Designing a minibinder against an ArsR/SmtB family transcription factor

The surface to be covered is a helical face of a metalloregulator ArsR/SmtB family transcription factor from an unclassified Micromonospora. It is rich in leucine and aromatic side chains, with charged residues among them. The binder is a helical protein of 67 residues.

Target sequence: MSDLDLAFAALGDPVRRALVTRLAHGDATVGELAEPFDLTPQAISHHVGVLRRCGLVEQRREGTRRPCRLRADRLAPLGAWLDEQRRAWDDRLDALDRHLDDGAGSR

Starting binder: SREEVRAQIDDLRREFRAAMAAGDELGALLVMANVLYLLMQSARTDPEAARDYGRLLDEMIEEKRRS

This is the structural model for those sequences.
């Protein structure tokens, strides 16, 4: 499974999407990330673990704190991929609509 | 299930609109990426779901172009 596939699988969860957008505004510990969610710190730690394994988030020790940081450079390939697939999907959607029109007449 | 797909689409649309209203470009992008991923995953096994995800993606693209 490619790194991009792992990132897409990880971002299929709305909590993980919210964590990524929060970290885009600044580093945070697991405890700080848990405050706006109705989830335990253990549940948030699991989500952070998934984001770390796919390379979107890193966590470092700073004294007694362990802040999480977004690897924003790792998101650029997702944006580029989305743009490429969007163009390809526009072509496929046009073809599908044309087929459904023909299919309705031949059903 | 069809009910699960419709509920998921409602949730994703709501999340996208909240991100757009907040000026959260990254959040909006992440939702769009997930919708496209779901479309690709369903294309062979659930063509009806794939069409629904495709229509949702078109809505999001159009809304973002207007912003």
């Amino acid at each position: 499974m490619s790194d991009l596939d792992l990132a897409f699988a990880a971002l299929g969860d709305p909590v993980r999407r919210a964590l990524v957008t929060r970290l885009a505004h600044g580093d945070a510990t697991v405890g700080e990330l848990a405050e706006p969610f109705d989830l335990t710190p253990q549940a948030i730690s699991h989500h952070v673990g998934v984001l770390r394994r796919c390379g979107l988030v890193e966590q470092r020790r700073e004294g007694t704190r362990r802040p999480c940081r977004l690897r924003a450079d790792r998101l650029a390939p997702l944006g580029a991929w989305l743009d490429e697939q969007r163009r390809a999907w526009d072509d496929r959607l046009d073809a599908l609509d044309r087929h459904l029109d023909d299919g309705a007449g031949s059903r | 299930s069809r009910e699960e797909v419709r509920a998921q689409i409602d949730d994703l649309r709501r999340e996208f609109r909240a991100a757009m209203a907040a000026g959260d470009e990254l959040g909006a992008l992440l939702v769009m990426a997930n919708v496209l991923y779901l479309l690709m995953q369903s294309a062979r096994t659930d063509p009806e779901a794939a069409r629904d995800y495709g229509r949702l993606l078109d809505e999001m693209i159009e809304e973002k172009r207007r912003s």

All structures and all effects on binding described here come from prediction, and none from a laboratory test.

At the start, the binder's second helix makes most of the contacts, running from target T21 and L75, past F8 and L82, to W81 and W89. On the first helix, binder E15 forms a salt bridge with target R17, while the third helix lies near target R86 and D90. Each mutant is built on, and compared with, the best design so far, which we call the template. Mutations always refer to the binder.

1. L26P is predicted to bind far more loosely than the template. Binder L26, early in the second helix, rests against target T21 and L75; with proline there, no reliable bound arrangement emerges. Proline has a shorter reach and restricts the backbone, and either property could be responsible. We keep the starting design.

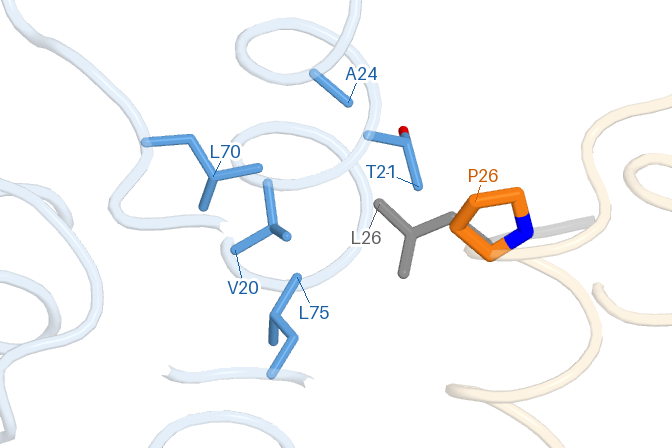
L26P overlaid on the template's pose near target V20, T21, A24 and L75, with the old side chain gray, the new one orange and target residues blue. Throughout, dashed lines are the polar contacts of just the one model drawn; the text follows the consensus of the predictions, so the two can differ.

2. The modelled grip of the D58N mutant on the target tightens. Binder D58, on the third helix, sits close to target D90, pairing two negative charges. Asparagine is about the same size but neutral, and it settles against target L93. Relief of repulsion is the likely explanation, and D58N enters the template.

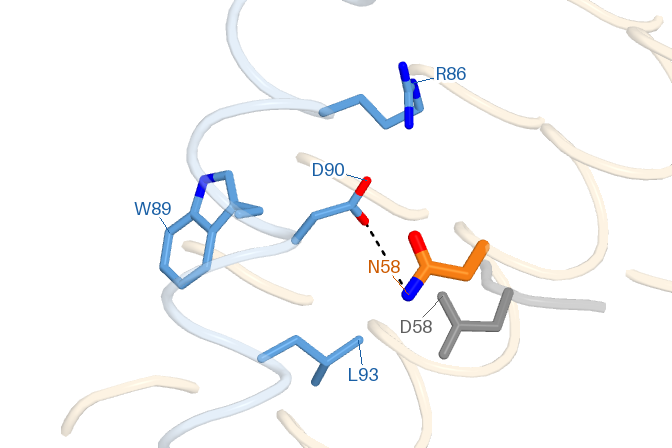
D58N with target R86, W89, D90 and L93.

3. Given L29F/V31M, the mutant is expected to fall far short of the template. Both sites are on the second helix, where L29 lies against target L82 and V31 only grazes target R17. Both side chains grow, and the complex can no longer be modelled with confidence. Crowding is plausible, but this pair cannot tell us which mutation is at fault. Neither is kept.

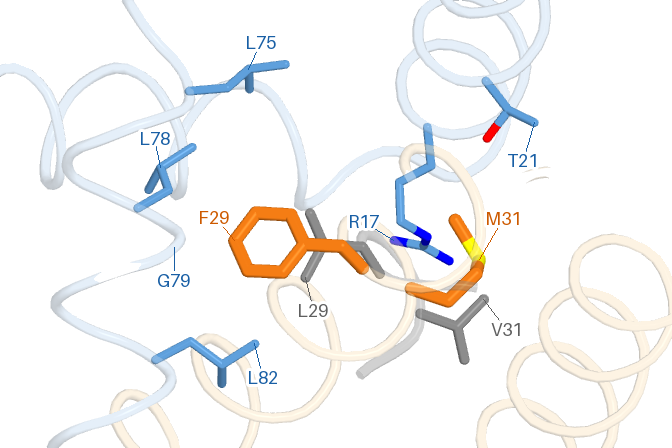
L29F/V31M with target R17, T21, L75, L78, G79 and L82.

4. With N34F, predicted binding comes out weaker than for the template. Binder N34, midway along the second helix, makes a hydrogen bond to target R17. Phenylalanine lies against target G12 instead, and its ring cannot replace the amide as a hydrogen-bond partner. The new contact apparently fails to repay the lost bond, so N34 stays.

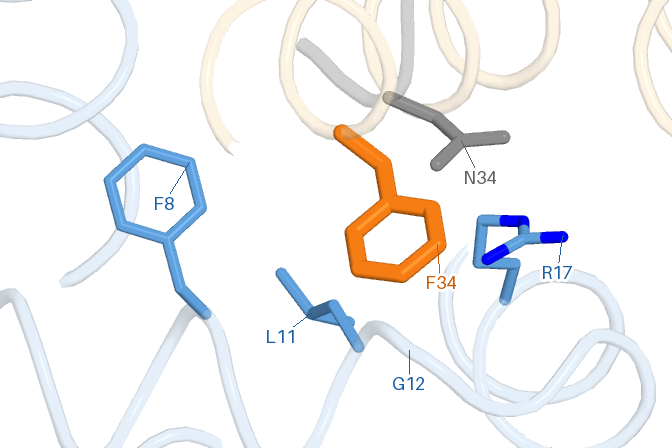
N34F with target F8, L11, G12 and R17.

5. L26D is flagged by the prediction as probably a much looser binder. The leucine that covered target T21 and L75 becomes a short, charged residue, and no dependable pose is found. Burying a carboxylate against a largely nonpolar patch costs it its water, a likely penalty here. Together with L26P, this suggests that the site needs leucine's nonpolar reach, and the template retains it.

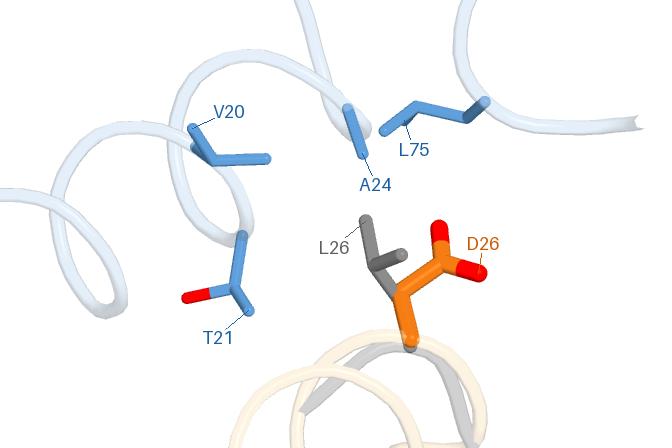
L26D overlaid on the template's pose, with target V20, T21, A24 and L75.

6. The computed grip of the L30I/A33L mutant loosens sharply. On the second helix, binder L30 lies against target R17 and V20, and A33 against target F8. The mutant has no convincing placement on the target. Isoleucine branches nearer the backbone than leucine, and leucine needs much more room than alanine, so either might spoil a close fit. Both are dropped.

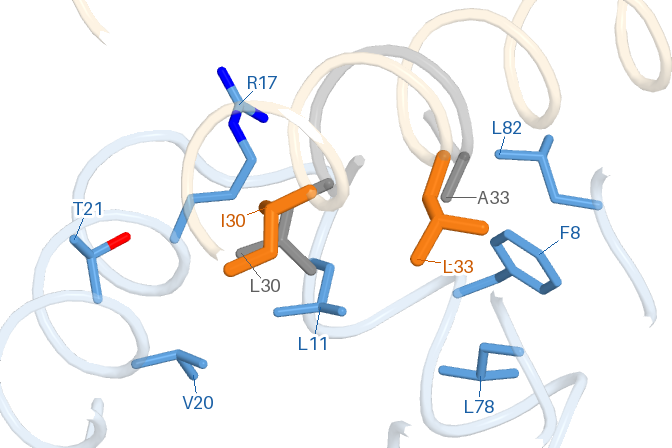
L30I/A33L with target F8, L11, R17, V20, L78 and L82.

7. N34P is expected to fall short of the template in binding the target. Proline still touches target R17 but makes no hydrogen bond to it. Farther off, binder L26 loses contact with target T21 and L75, perhaps because proline distorts the helix. Both replacements of N34 give up the same bond, which argues for its value. The template is unchanged.

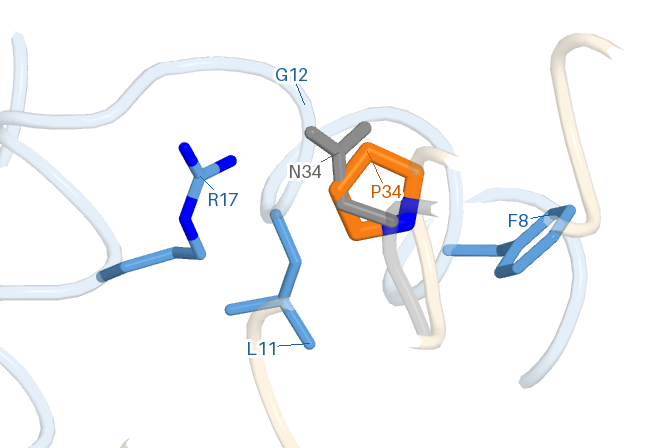
N34P with target F8, L11, G12 and R17.

8. With L39R/I61L, binding is predicted to come out stronger than for the template. On the second helix, R39 preserves the leucine's contact with target W89, although it brings a positive charge close to target R92. On the third, I61 only skims target R86, whereas L61 rests on both R86 and W89. Binder N58 now reaches W89 too. Better coverage of this tryptophan may outweigh the charge penalty, but we cannot divide the credit between the mutations. Both join the template.

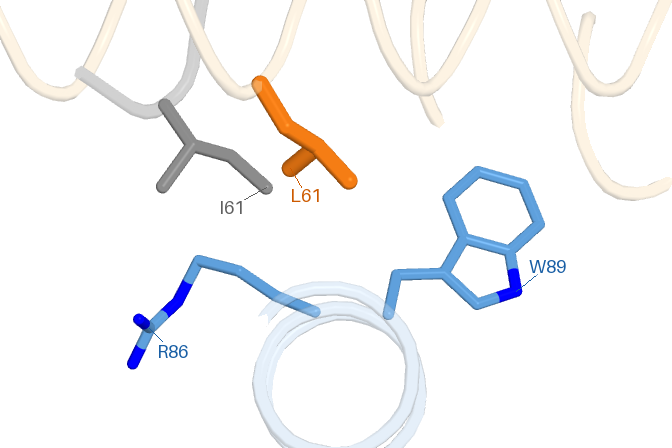
I61L with target R86 and W89.

9. A33L/R65A is probably a far looser binder, according to the prediction. In this template, binder A33 touches target L82, and leucine extends that contact to L78. Near the end of the third helix, R65 hardly meets target D90, and alanine makes no lasting contact. Meanwhile, binder L29 loses target L82 and binder L61 loses target W89. The larger residue at 33 may wedge its neighbours away, though R65A could contribute. We keep neither.

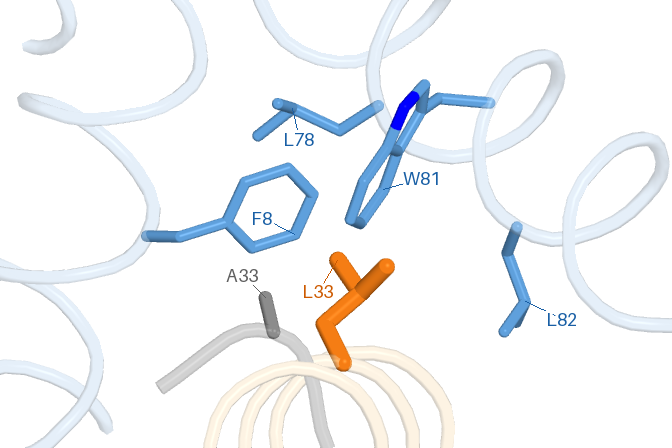
A33L with target F8, L78, W81 and L82.

10. The modelled grip of the L26M/R65F mutant loosens greatly. Binder L26 touches target T21 in this template; methionine reaches both T21 and L75. F65 trades the arginine's faint contact with target D90 for one with R86. Elsewhere, binder Y37 gains target A9 and E62 gains W89, while binder L36, M40 and N58 lose target Q85, W81 and W89, respectively. The binder seems to shift, but this mixture of gains and losses does not readily explain so large a drop. The pair is discarded.

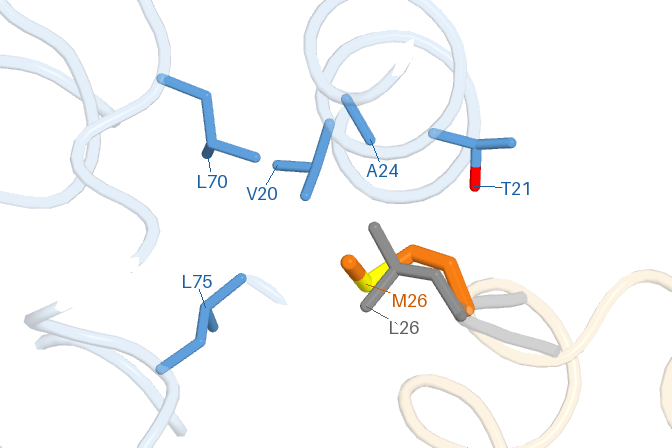
L26M with target V20, T21, A24, L70 and L75.

11. Given L57H, the mutant is expected to bind far less well than the template. Binder L57, on the third helix, lies against target W89, and histidine leaves the binding pose uncertain. A flat, polar ring is probably a poor substitute for a leucine fitted against tryptophan, and it may also disturb the binder's own packing. As a single mutation, this marks position 57 as sensitive, and L57 remains.

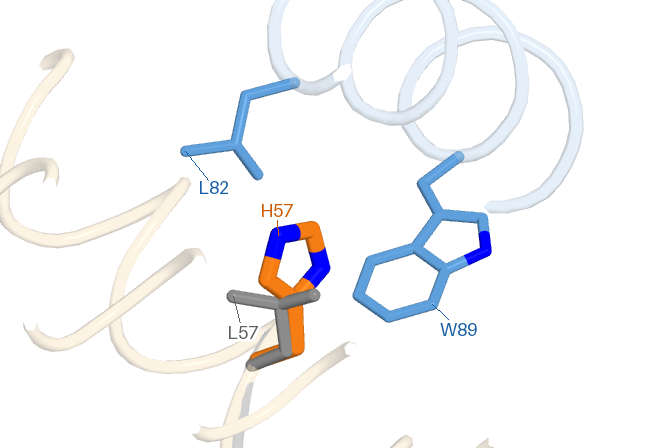
L57H overlaid on the template's pose, with target L82 and W89.

12. With A33L/R39L, computed binding comes out much weaker. In the template, A33 touches target L82, and R39 lies on target W89 near R92; the mutant yields no trustworthy complex. R39L removes a like-charge pairing and restores a residue that earlier templates accommodate, so suspicion falls on A33L. All three mutants containing it fare very poorly, although it is never tested alone. The template stands.

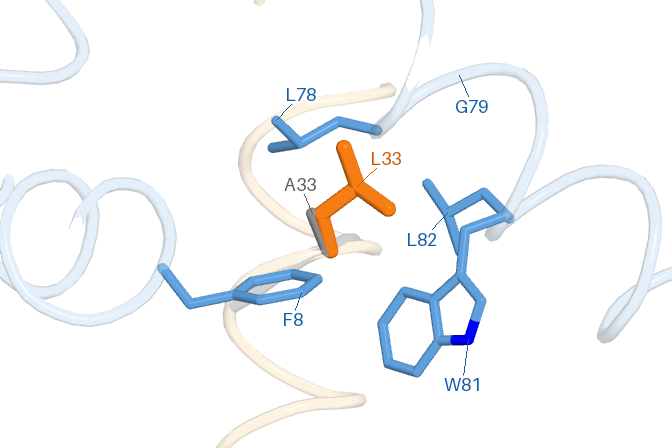
A33L overlaid on the template's pose, with target F8, L78, G79, W81 and L82.

13. Y37F/E62D is predicted to bind more loosely than the template. On the second helix, phenylalanine keeps the tyrosine's contact with target F8. On the third, E62 just brushes target L93, and the shorter aspartate has no steady partner. Binder L61 also loses target W89. That loss may matter, but the contacts do not show which mutation causes it. Neither is carried forward.

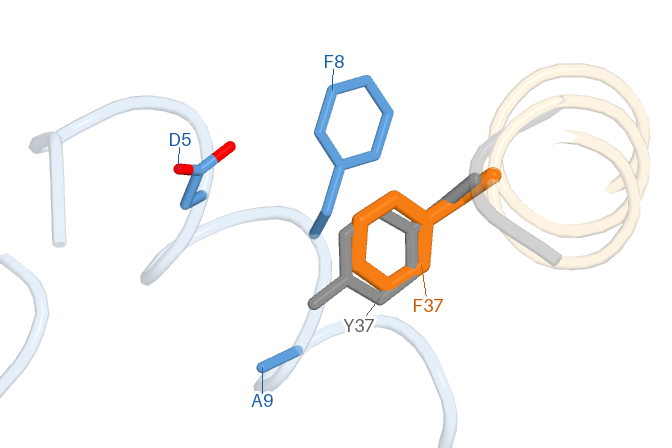
Y37F with target D5, F8 and A9.

14. The predicted grip of the L30W/L57F mutant loosens severely. Binder L30 fits against target R17 and V20, and L57 against target W89. With aromatic rings at both sites, no credible pose is obtained. The new residues are still hydrophobic, so size or shape is the likelier problem, at one site or both. Both leucines stay.

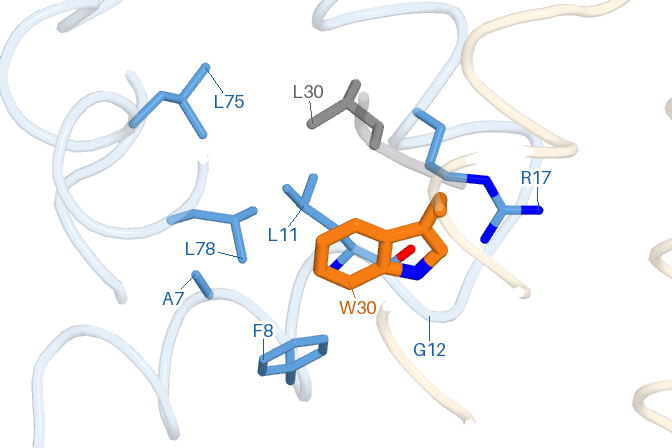
L30W with target F8, L11, G12, R17, L75 and L78.

15. Given L29F/L36A, the mutant is expected to surpass the template in binding the target. Binder L29 touches target L82, whereas F29 spreads over L78, G79 and L82. Glycine has no side chain, which plausibly leaves room for the ring. Two turns along the helix, L36 lies on target W81 and Q85, while A36 meets W81 and W89, perhaps letting the helix sit closer. Both mutations enter the template. Recall that L29F fares very poorly alongside V31M: either V31M is the problem there, or F29 needs L36A or the other intervening changes.

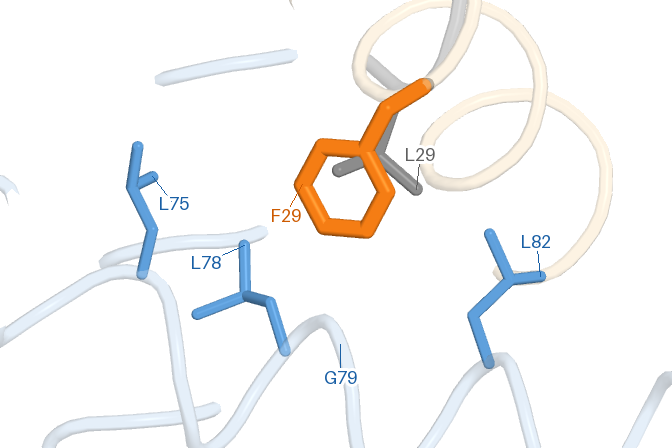
L29F with target L75, L78, G79 and L82.

16. With L26N/A36I, predicted binding comes out far weaker than for the template. Binder L26 contacts target T21, and A36 sits against target W81 and W89; the mutant cannot be placed with any confidence. Asparagine makes position 26 polar, while isoleucine puts branched bulk beside two tryptophans. Either could account for the result, and both are set aside.

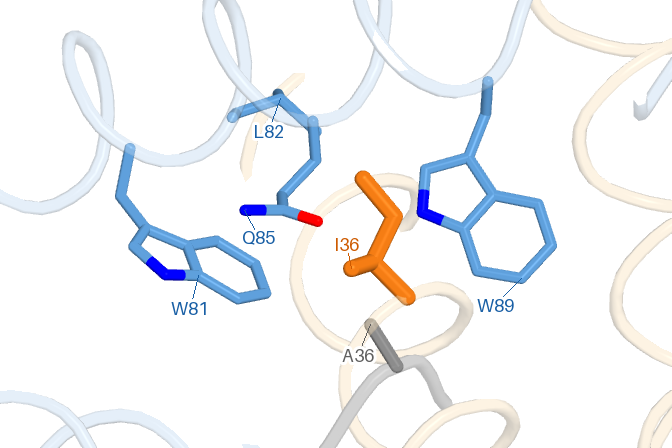
A36I with target W81, L82, Q85 and W89.

17. L26S/L30E is flagged as probably far looser in the prediction. Binder L26 covers target T21, and L30 now touches target L11, R17 and V20. Replacing both with polar residues leaves no well-defined complex. Glutamate might seem a natural partner for R17, but it would also face the nonpolar L11 and V20, and serine offers little packing surface. We keep the template.

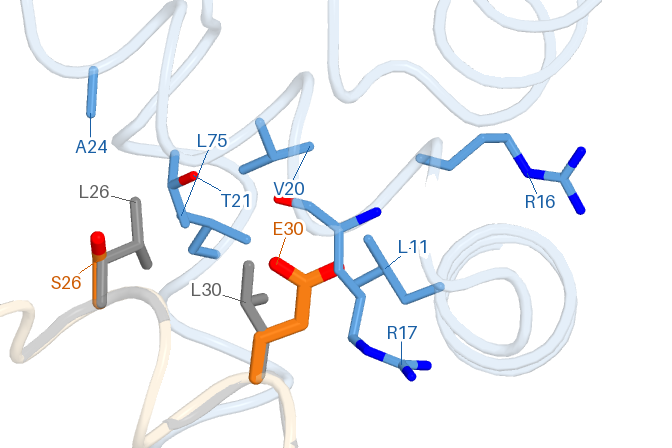
L26S/L30E overlaid on the template's pose, with target L11, R17, V20, T21 and L75.

The best design overall is mutant 15, which carries L29F/L36A/L39R/D58N/I61L relative to the start. It is predicted to bind far better than the starting design, and its interface is modelled with confidence.

Final binder: SREEVRAQIDDLRREFRAAMAAGDELGAFLVMANVAYLRMQSARTDPEAARDYGRLLNEMLEEKRRS

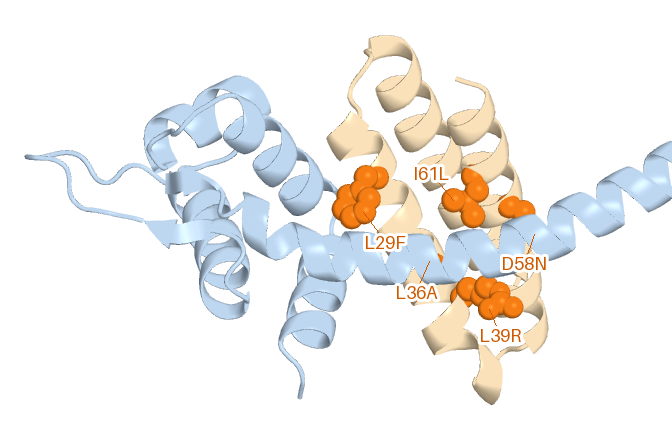
The whole final complex, with the target pale blue, the binder pale orange and the side chains that differ from the start as orange spheres.

What does this target want? The predictions favor a second helix with closely fitted nonpolar side chains: leucine at binder 26 against target T21, leucine at 30 against L11, R17 and V20, and phenylalanine at 29 over L78, G79 and L82, accompanied by alanine at 36. Binder Y37 and M40 cover target F8 and W81. Target R17 takes two polar partners, a hydrogen bond from binder N34 and a salt bridge from E15, the latter never varied.

At the other end, the predictions favor surrounding target W89, here with binder A36, R39, L57, N58 and L61, and keeping position 58 neutral near target D90. They argue against proline or polar residues at 26, giving up the hydrogen bond at 34, and histidine at 57. Less certainly, because the evidence comes from paired mutations, they also argue against replacing L30 or adding bulk at 33 and 36.